Engineer: The target is an ATP-cone domain-containing protein from the Microgenomates group, possibly just one domain of it: MAMTDKKQVLKLDGSIEVFDPQKIKRVVCAAGLTNEQGEKLIATVSDFIYSMGENPVSSEIIRDKVYEELKKASSYTAGLFAWYEKTKEKNNNLQLSKI

The starting design is a 94-residue minibinder: SDEERAERLELIREGLEFLREEGDLSEETVDDLIDEFAEEYESVEDLIEELAEVLLEHGVDRSRVRSLAILLAYAMKPDDPEEAYEWVRERVRQ

How does it sit?

Analyst: Every structure and effect here comes from computational prediction of the interface, not from measurement. The binder mainly uses helices 1 and 4. On helix 4, Leu71 lies against target Val27, Ala30, Ala31, Leu80 and Tyr84, while Leu68 and Leu72 meet target Trp83. On helix 1, Leu11 makes a backbone hydrogen bond to that tryptophan, and Phe18 covers target Tyr76, Gly79 and Leu80. Each substitution is made in the best binder so far, the reference, and compared with it.

Engineer: Would p.Gly15Ala in helix 1 hurt the binder's predicted grip?

Analyst: No, binding is expected to hold steady. Gly15 only grazes target Trp83, whereas alanine's methyl group rests against it. Binder Ser67 also picks up target Ala31. The added contact brings no clear benefit, so the reference stays.

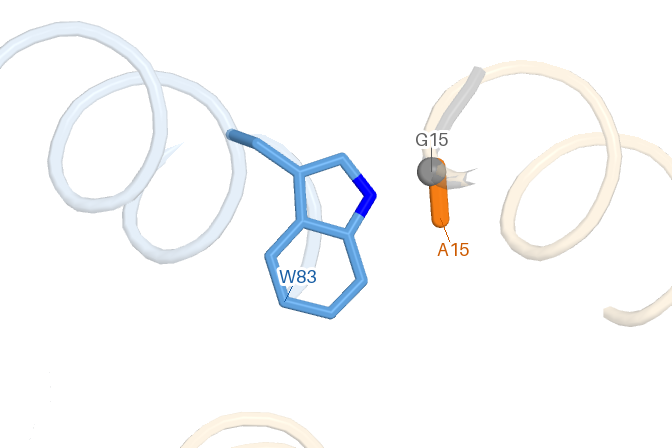
Close-up of p.Gly15Ala with target Trp83, showing the old side chain in gray, the new in orange and target residues in blue. In every panel, a dashed line is a polar contact in that particular model; the description keeps to bonds found in a majority of the models.

Engineer: Does p.Glu7His in helix 1 reduce the modelled affinity?

Analyst: No, predicted affinity seems steady. Histidine keeps glutamate's contact with target Leu94 and adds packing against target Lys90, and binder Ser67 again reaches target Ala31. The position appears to accept either side chain, and Glu7 is retained.

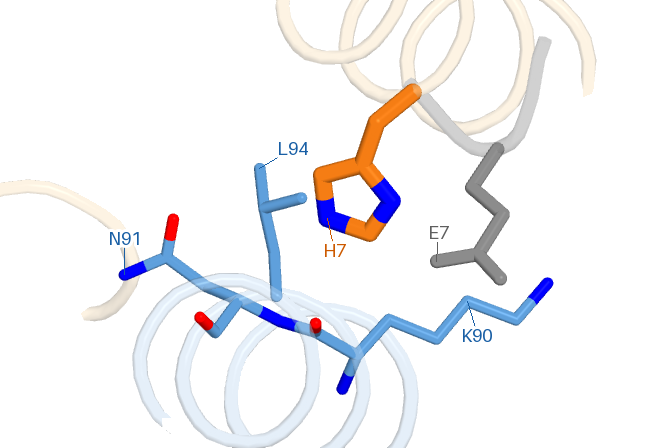
The p.Glu7His substitution with target Lys90, Asn91 and Leu94.

Engineer: Would p.Phe18Trp in helix 1 make the binder better?

Analyst: Probably not; it looks far worse in the prediction. Both rings lie against target Tyr76, Gly79 and Leu80, so the contacts alone don't explain the drop. Glycine leaves a shallow patch on a helix, and this one may fit a phenyl ring better than the larger indole.

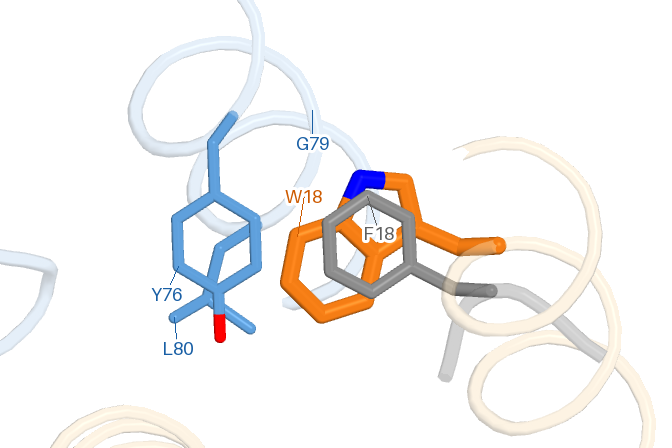
The p.Phe18Trp substitution with target Tyr76, Gly79 and Leu80.

Engineer: For p.Leu72Arg in helix 4, which way does computed binding move, if at all?

Analyst: Downward: predicted binding deteriorates sharply. Leu72 sits against target Trp83, but the arginine design cannot be placed reliably on the target, so its contacts are unknown. A long, charged side chain plausibly disrupts a spot suited to nonpolar packing.

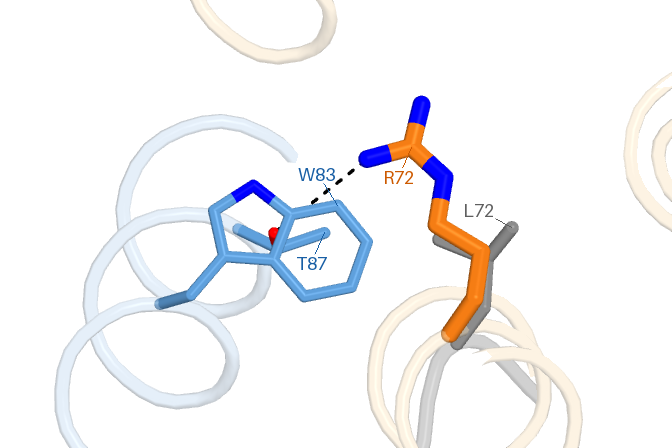
The p.Leu72Arg substitution with target Trp83 and Thr87.

Engineer: Does the loop substitution p.Asp24Glu weaken or strengthen the modelled association?

Analyst: It is predicted to do neither. Asp24 hydrogen-bonds to target Tyr76, while glutamate, one methylene longer, finds no lasting partner on the target. That suggests the bond is dispensable. The starting design remains the reference.

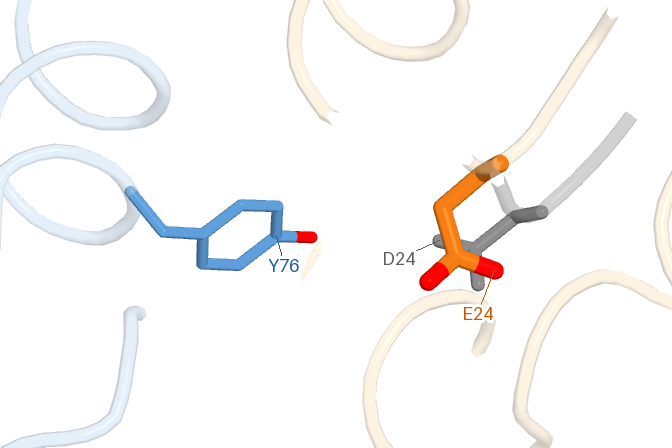
The p.Asp24Glu substitution with target Tyr76.

Engineer: Would p.Arg64Phe in helix 4 hurt the predicted grip?

Analyst: Yes, it is expected to weaken binding greatly. Arg64 leans on target Tyr76, and phenylalanine keeps that contact while adding target Leu80. The extra packing doesn't account for a loss. Perhaps the site needs arginine's flexibility or charge, neither of which a rigid, neutral ring supplies.

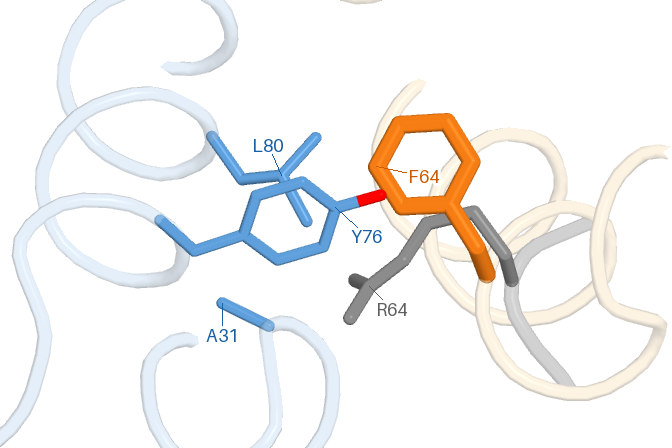
The p.Arg64Phe substitution with target Ala31, Tyr76 and Leu80.

Engineer: Does p.Leu19Gln in helix 1 reduce the computed affinity?

Analyst: Yes, predicted affinity seems to decrease. Leu19 only brushes target Tyr76. Glutamine packs against it and forms a hydrogen bond, and binder Ser67 gains target Ala31. Leucine may matter for the binder's own nonpolar packing, a role that a new polar contact would not replace.

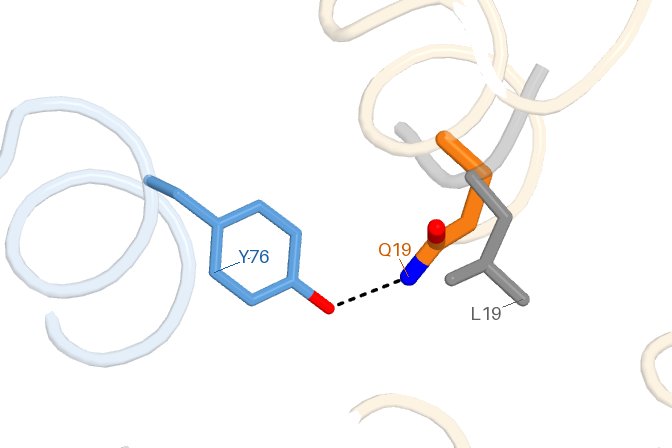
The p.Leu19Gln substitution with target Tyr76.

Engineer: Would p.Glu4Trp, near the start of helix 1, make the binder better?

Analyst: Probably, yes: the prediction improves, and this design becomes the reference. Glu4 skims target Leu94 and Lys98. Tryptophan also touches them only lightly, and extends to target Gln95 and Leu96. Its broad ring may cover this partly nonpolar stretch better than a carboxylate, though such faint contacts make that a tentative explanation.

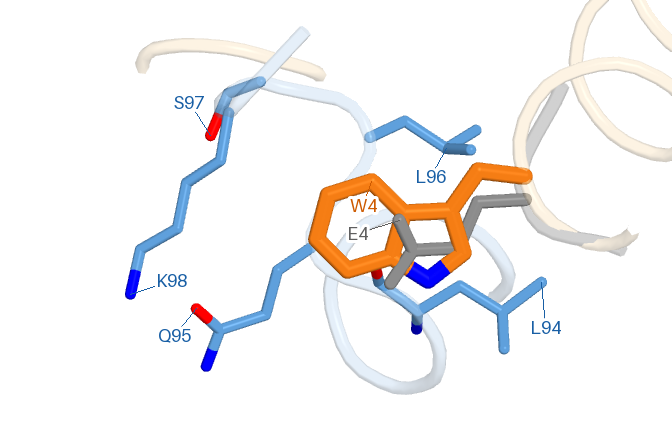
The p.Glu4Trp substitution with target Leu94, Gln95, Leu96, Ser97 and Lys98.

Engineer: With Trp4 carried forward, what is the direction of any predicted change for p.Ile70Tyr in helix 4?

Analyst: Downward: modelled binding deteriorates by a wide margin. Both residues rest on target Ala30, so no change of partner explains it. Alanine lets a neighbouring helix come close, and tyrosine may be too large for that spacing.

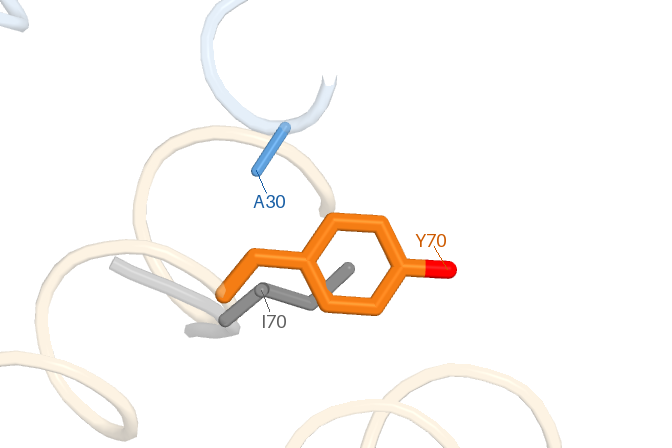
The p.Ile70Tyr substitution with target Ala30.

Engineer: Does p.Phe18Met in helix 1 weaken or strengthen the computed association?

Analyst: It is predicted to weaken it. Methionine keeps target Tyr76, Gly79 and Leu80 and adds target Trp83. Binder Leu19 and Arg64 gain contacts with target Tyr76, and binder Tyr74 with target Ala30, while binder Met76 loses target Ser97. Since both a flexible chain and a larger ring fare worse, phenylalanine's particular shape seems to matter.

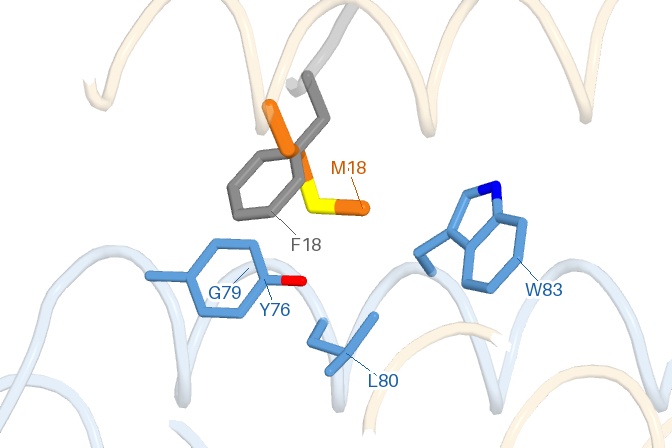
The p.Phe18Met substitution with target Tyr76, Gly79, Leu80 and Trp83.

Engineer: Would p.Ala75Thr in helix 4 hurt the modelled grip?

Analyst: Yes, binding is expected to weaken. Ala75 nestles among target Tyr84, Thr87 and Lys88, with a backbone hydrogen bond to target Asn91. Threonine keeps the bond but packs against Asn91 in place of Lys88. The salt bridge to target Lys90 passes from binder Glu7 to Glu14, and binder Val44 and Met76 lose target Ser97. The branched side chain may nudge the surfaces out of register.

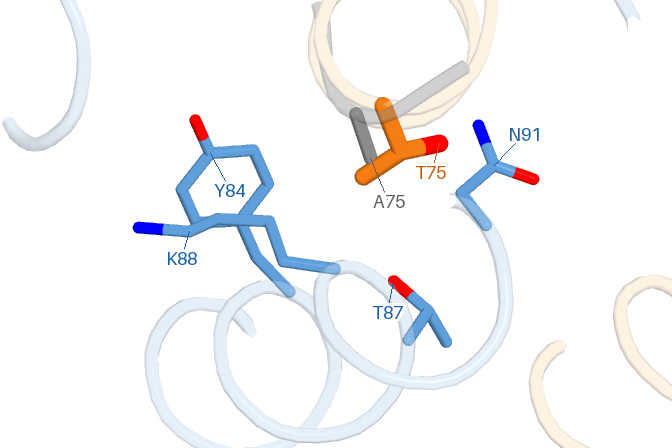
The p.Ala75Thr substitution with target Tyr84, Thr87, Lys88 and Asn91.

Engineer: Does p.Leu11Ile in helix 1 reduce the computed affinity?

Analyst: No, predicted affinity seems to increase, making this the new reference. Isoleucine keeps leucine's backbone hydrogen bond to target Trp83 and its contact with target Thr87, and now packs against target Trp83 and Lys90 too. Binder Glu14 gains a salt bridge to that lysine, and binder Tyr74 reaches target Ala30. Branching nearer the backbone probably fits the same nonpolar volume more snugly here.

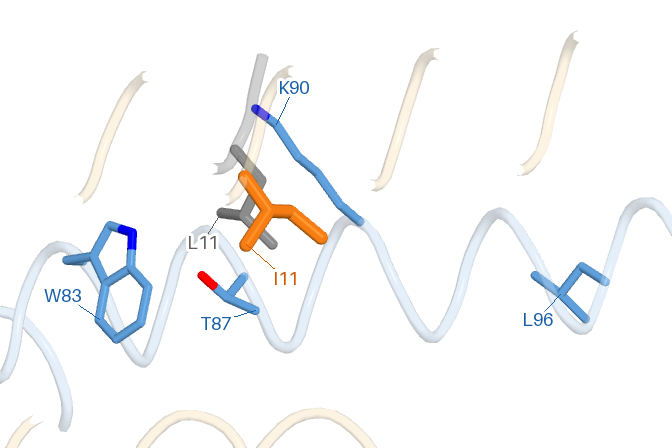
The p.Leu11Ile substitution with target Trp83, Thr87, Lys90 and Leu96.

Engineer: With Trp4 and Ile11 in place, would p.Ala75Ile in helix 4 make the binder better?

Analyst: Probably not; the prediction looks worse. Isoleucine keeps target Tyr84 and Thr87 but trades target Lys88 for Trp83, which binder Leu71 now also meets. Meanwhile binder Ile11 loses its hydrogen bond to target Trp83 and its packing there and on target Lys90. As with threonine, added bulk seems to disturb contacts elsewhere.

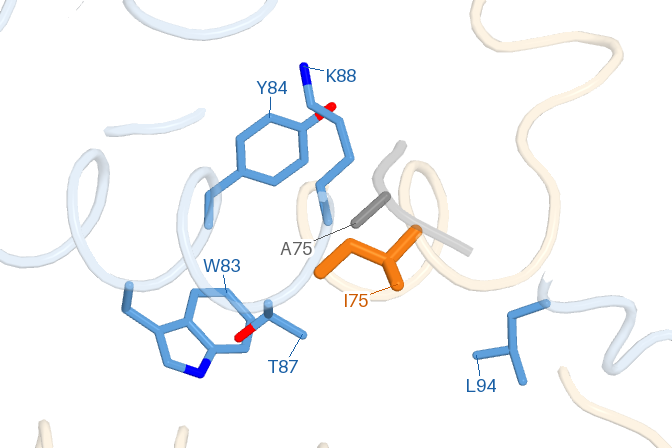
The p.Ala75Ile substitution with target Trp83, Tyr84, Thr87, Lys88 and Leu94.

Engineer: For p.Leu71Trp in helix 4, which way does modelled binding go, if anywhere?

Analyst: Downward: predicted binding deteriorates severely. Leu71 bridges two target helices, touching Val27, Ala30 and Ala31 on one and Leu80 and Tyr84 on the other. With tryptophan, no trustworthy arrangement of the complex emerges. The likely reason is that an indole overfills this nonpolar groove.

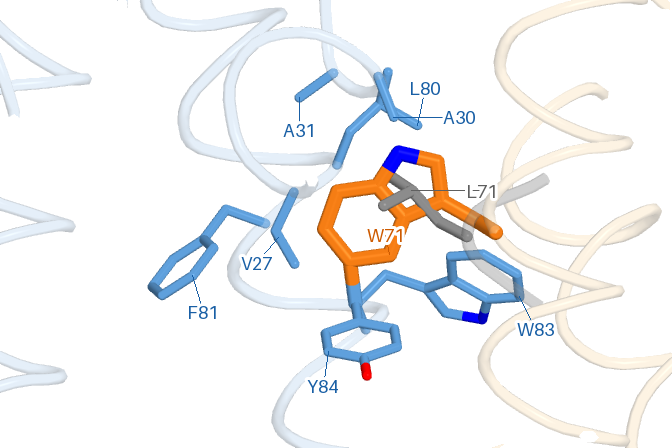
The p.Leu71Trp substitution with target Val27, Ala30, Ala31, Leu80, Phe81, Trp83 and Tyr84.

Engineer: Does the loop substitution p.Ala38Ser weaken or strengthen the computed association?

Analyst: Neither, according to the prediction. The position has no persistent contact with the target as alanine or serine, so the new hydroxyl presumably has little to offer the interface. The reference keeps Ala38.

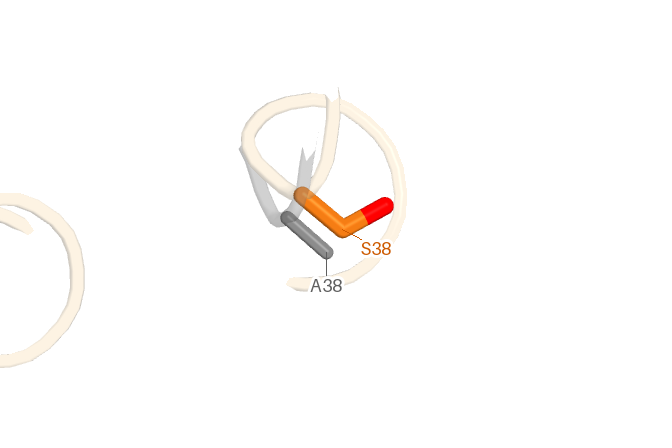
The p.Ala38Ser substitution, with no target residue near enough to be drawn.

Engineer: Would p.Leu72Ile in helix 4 hurt the predicted grip?

Analyst: Yes, binding is expected to weaken greatly. Isoleucine still touches target Trp83, but binder Ile11 loses its hydrogen bond and packing there, along with its contact on target Lys90. Binder Glu10 gains a salt bridge to that lysine and binder Tyr74 meets target Tyr84, evidently without compensating. The swap that helps at position 11 may here upset how both binder helices fit around the tryptophan.

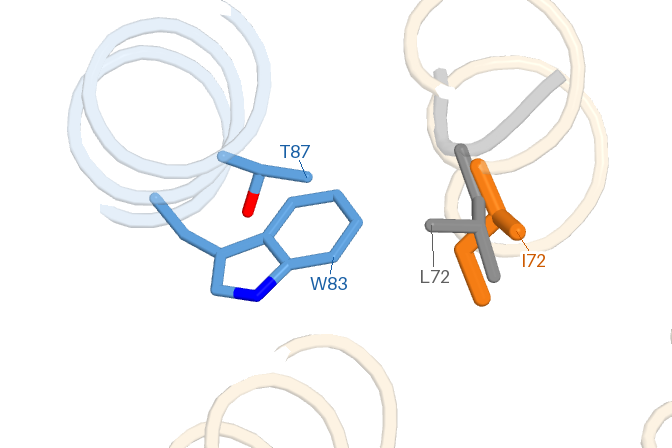
The p.Leu72Ile substitution with target Trp83 and Thr87.

Engineer: Does p.Leu19Ala in helix 1 reduce the modelled affinity?

Analyst: Yes, predicted affinity seems to decrease. Leucine's glancing contact with target Tyr76 disappears, as does binder Asp24's hydrogen bond to it, while binder Leu68 and Tyr74 gain target Leu80 and Tyr84, respectively. That bond seems dispensable in p.Asp24Glu, so a structural role for leucine within the binder better fits both this result and the glutamine one.

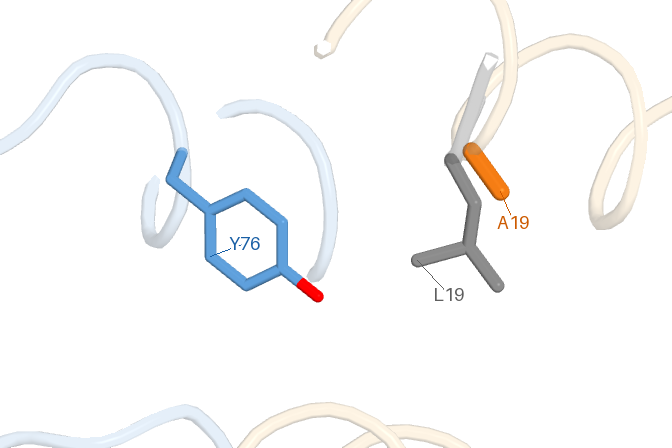
The p.Leu19Ala substitution with target Tyr76.

Engineer: Which design is best overall?

Analyst: The one carrying p.Glu4Trp and p.Leu11Ile: SDEWRAERLEIIREGLEFLREEGDLSEETVDDLIDEFAEEYESVEDLIEELAEVLLEHGVDRSRVRSLAILLAYAMKPDDPEEAYEWVRERVRQ

It is predicted to be far better than the start, with a confidently modelled interface in which binder Trp4 now rests against target Leu94 and Lys98.

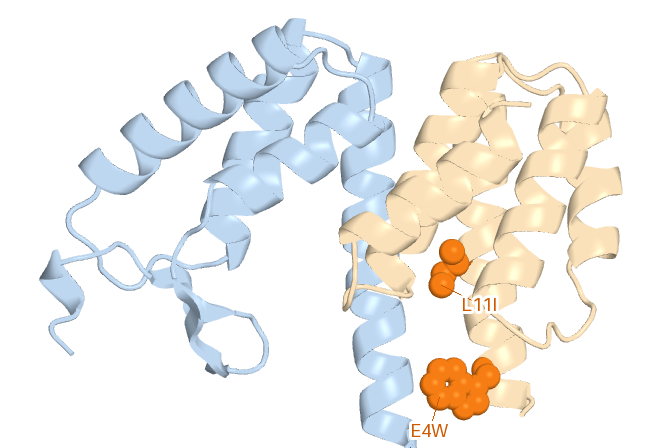
The whole final complex, with the target pale blue, the binder pale orange and the side chains from p.Glu4Trp and p.Leu11Ile as orange spheres.

Engineer: What does this target want from a binder?

Analyst: The predictions favor closely fitted nonpolar side chains. On binder helix 4, that means Leu71 in the groove between target helices, Leu72 on target Trp83, Ile70 on target Ala30 and a small Ala75 beside target Tyr84, along with Arg64 against target Tyr76. On helix 1, they favor Phe18 over target Gly79, Ile11 at target Trp83 and Lys90, a broad Trp4 near target Leu94, and Leu19 despite its slight contact. Binder positions 7, 15, 24 and 38 tolerate the substitutions tried.

The predictions argue against larger side chains at binder positions 18, 70, 71 and 75, methionine at 18, phenylalanine at 64, a small or polar residue at 19, and arginine or isoleucine at 72. They favor preserving the fit around target Trp83 over simply adding contacts.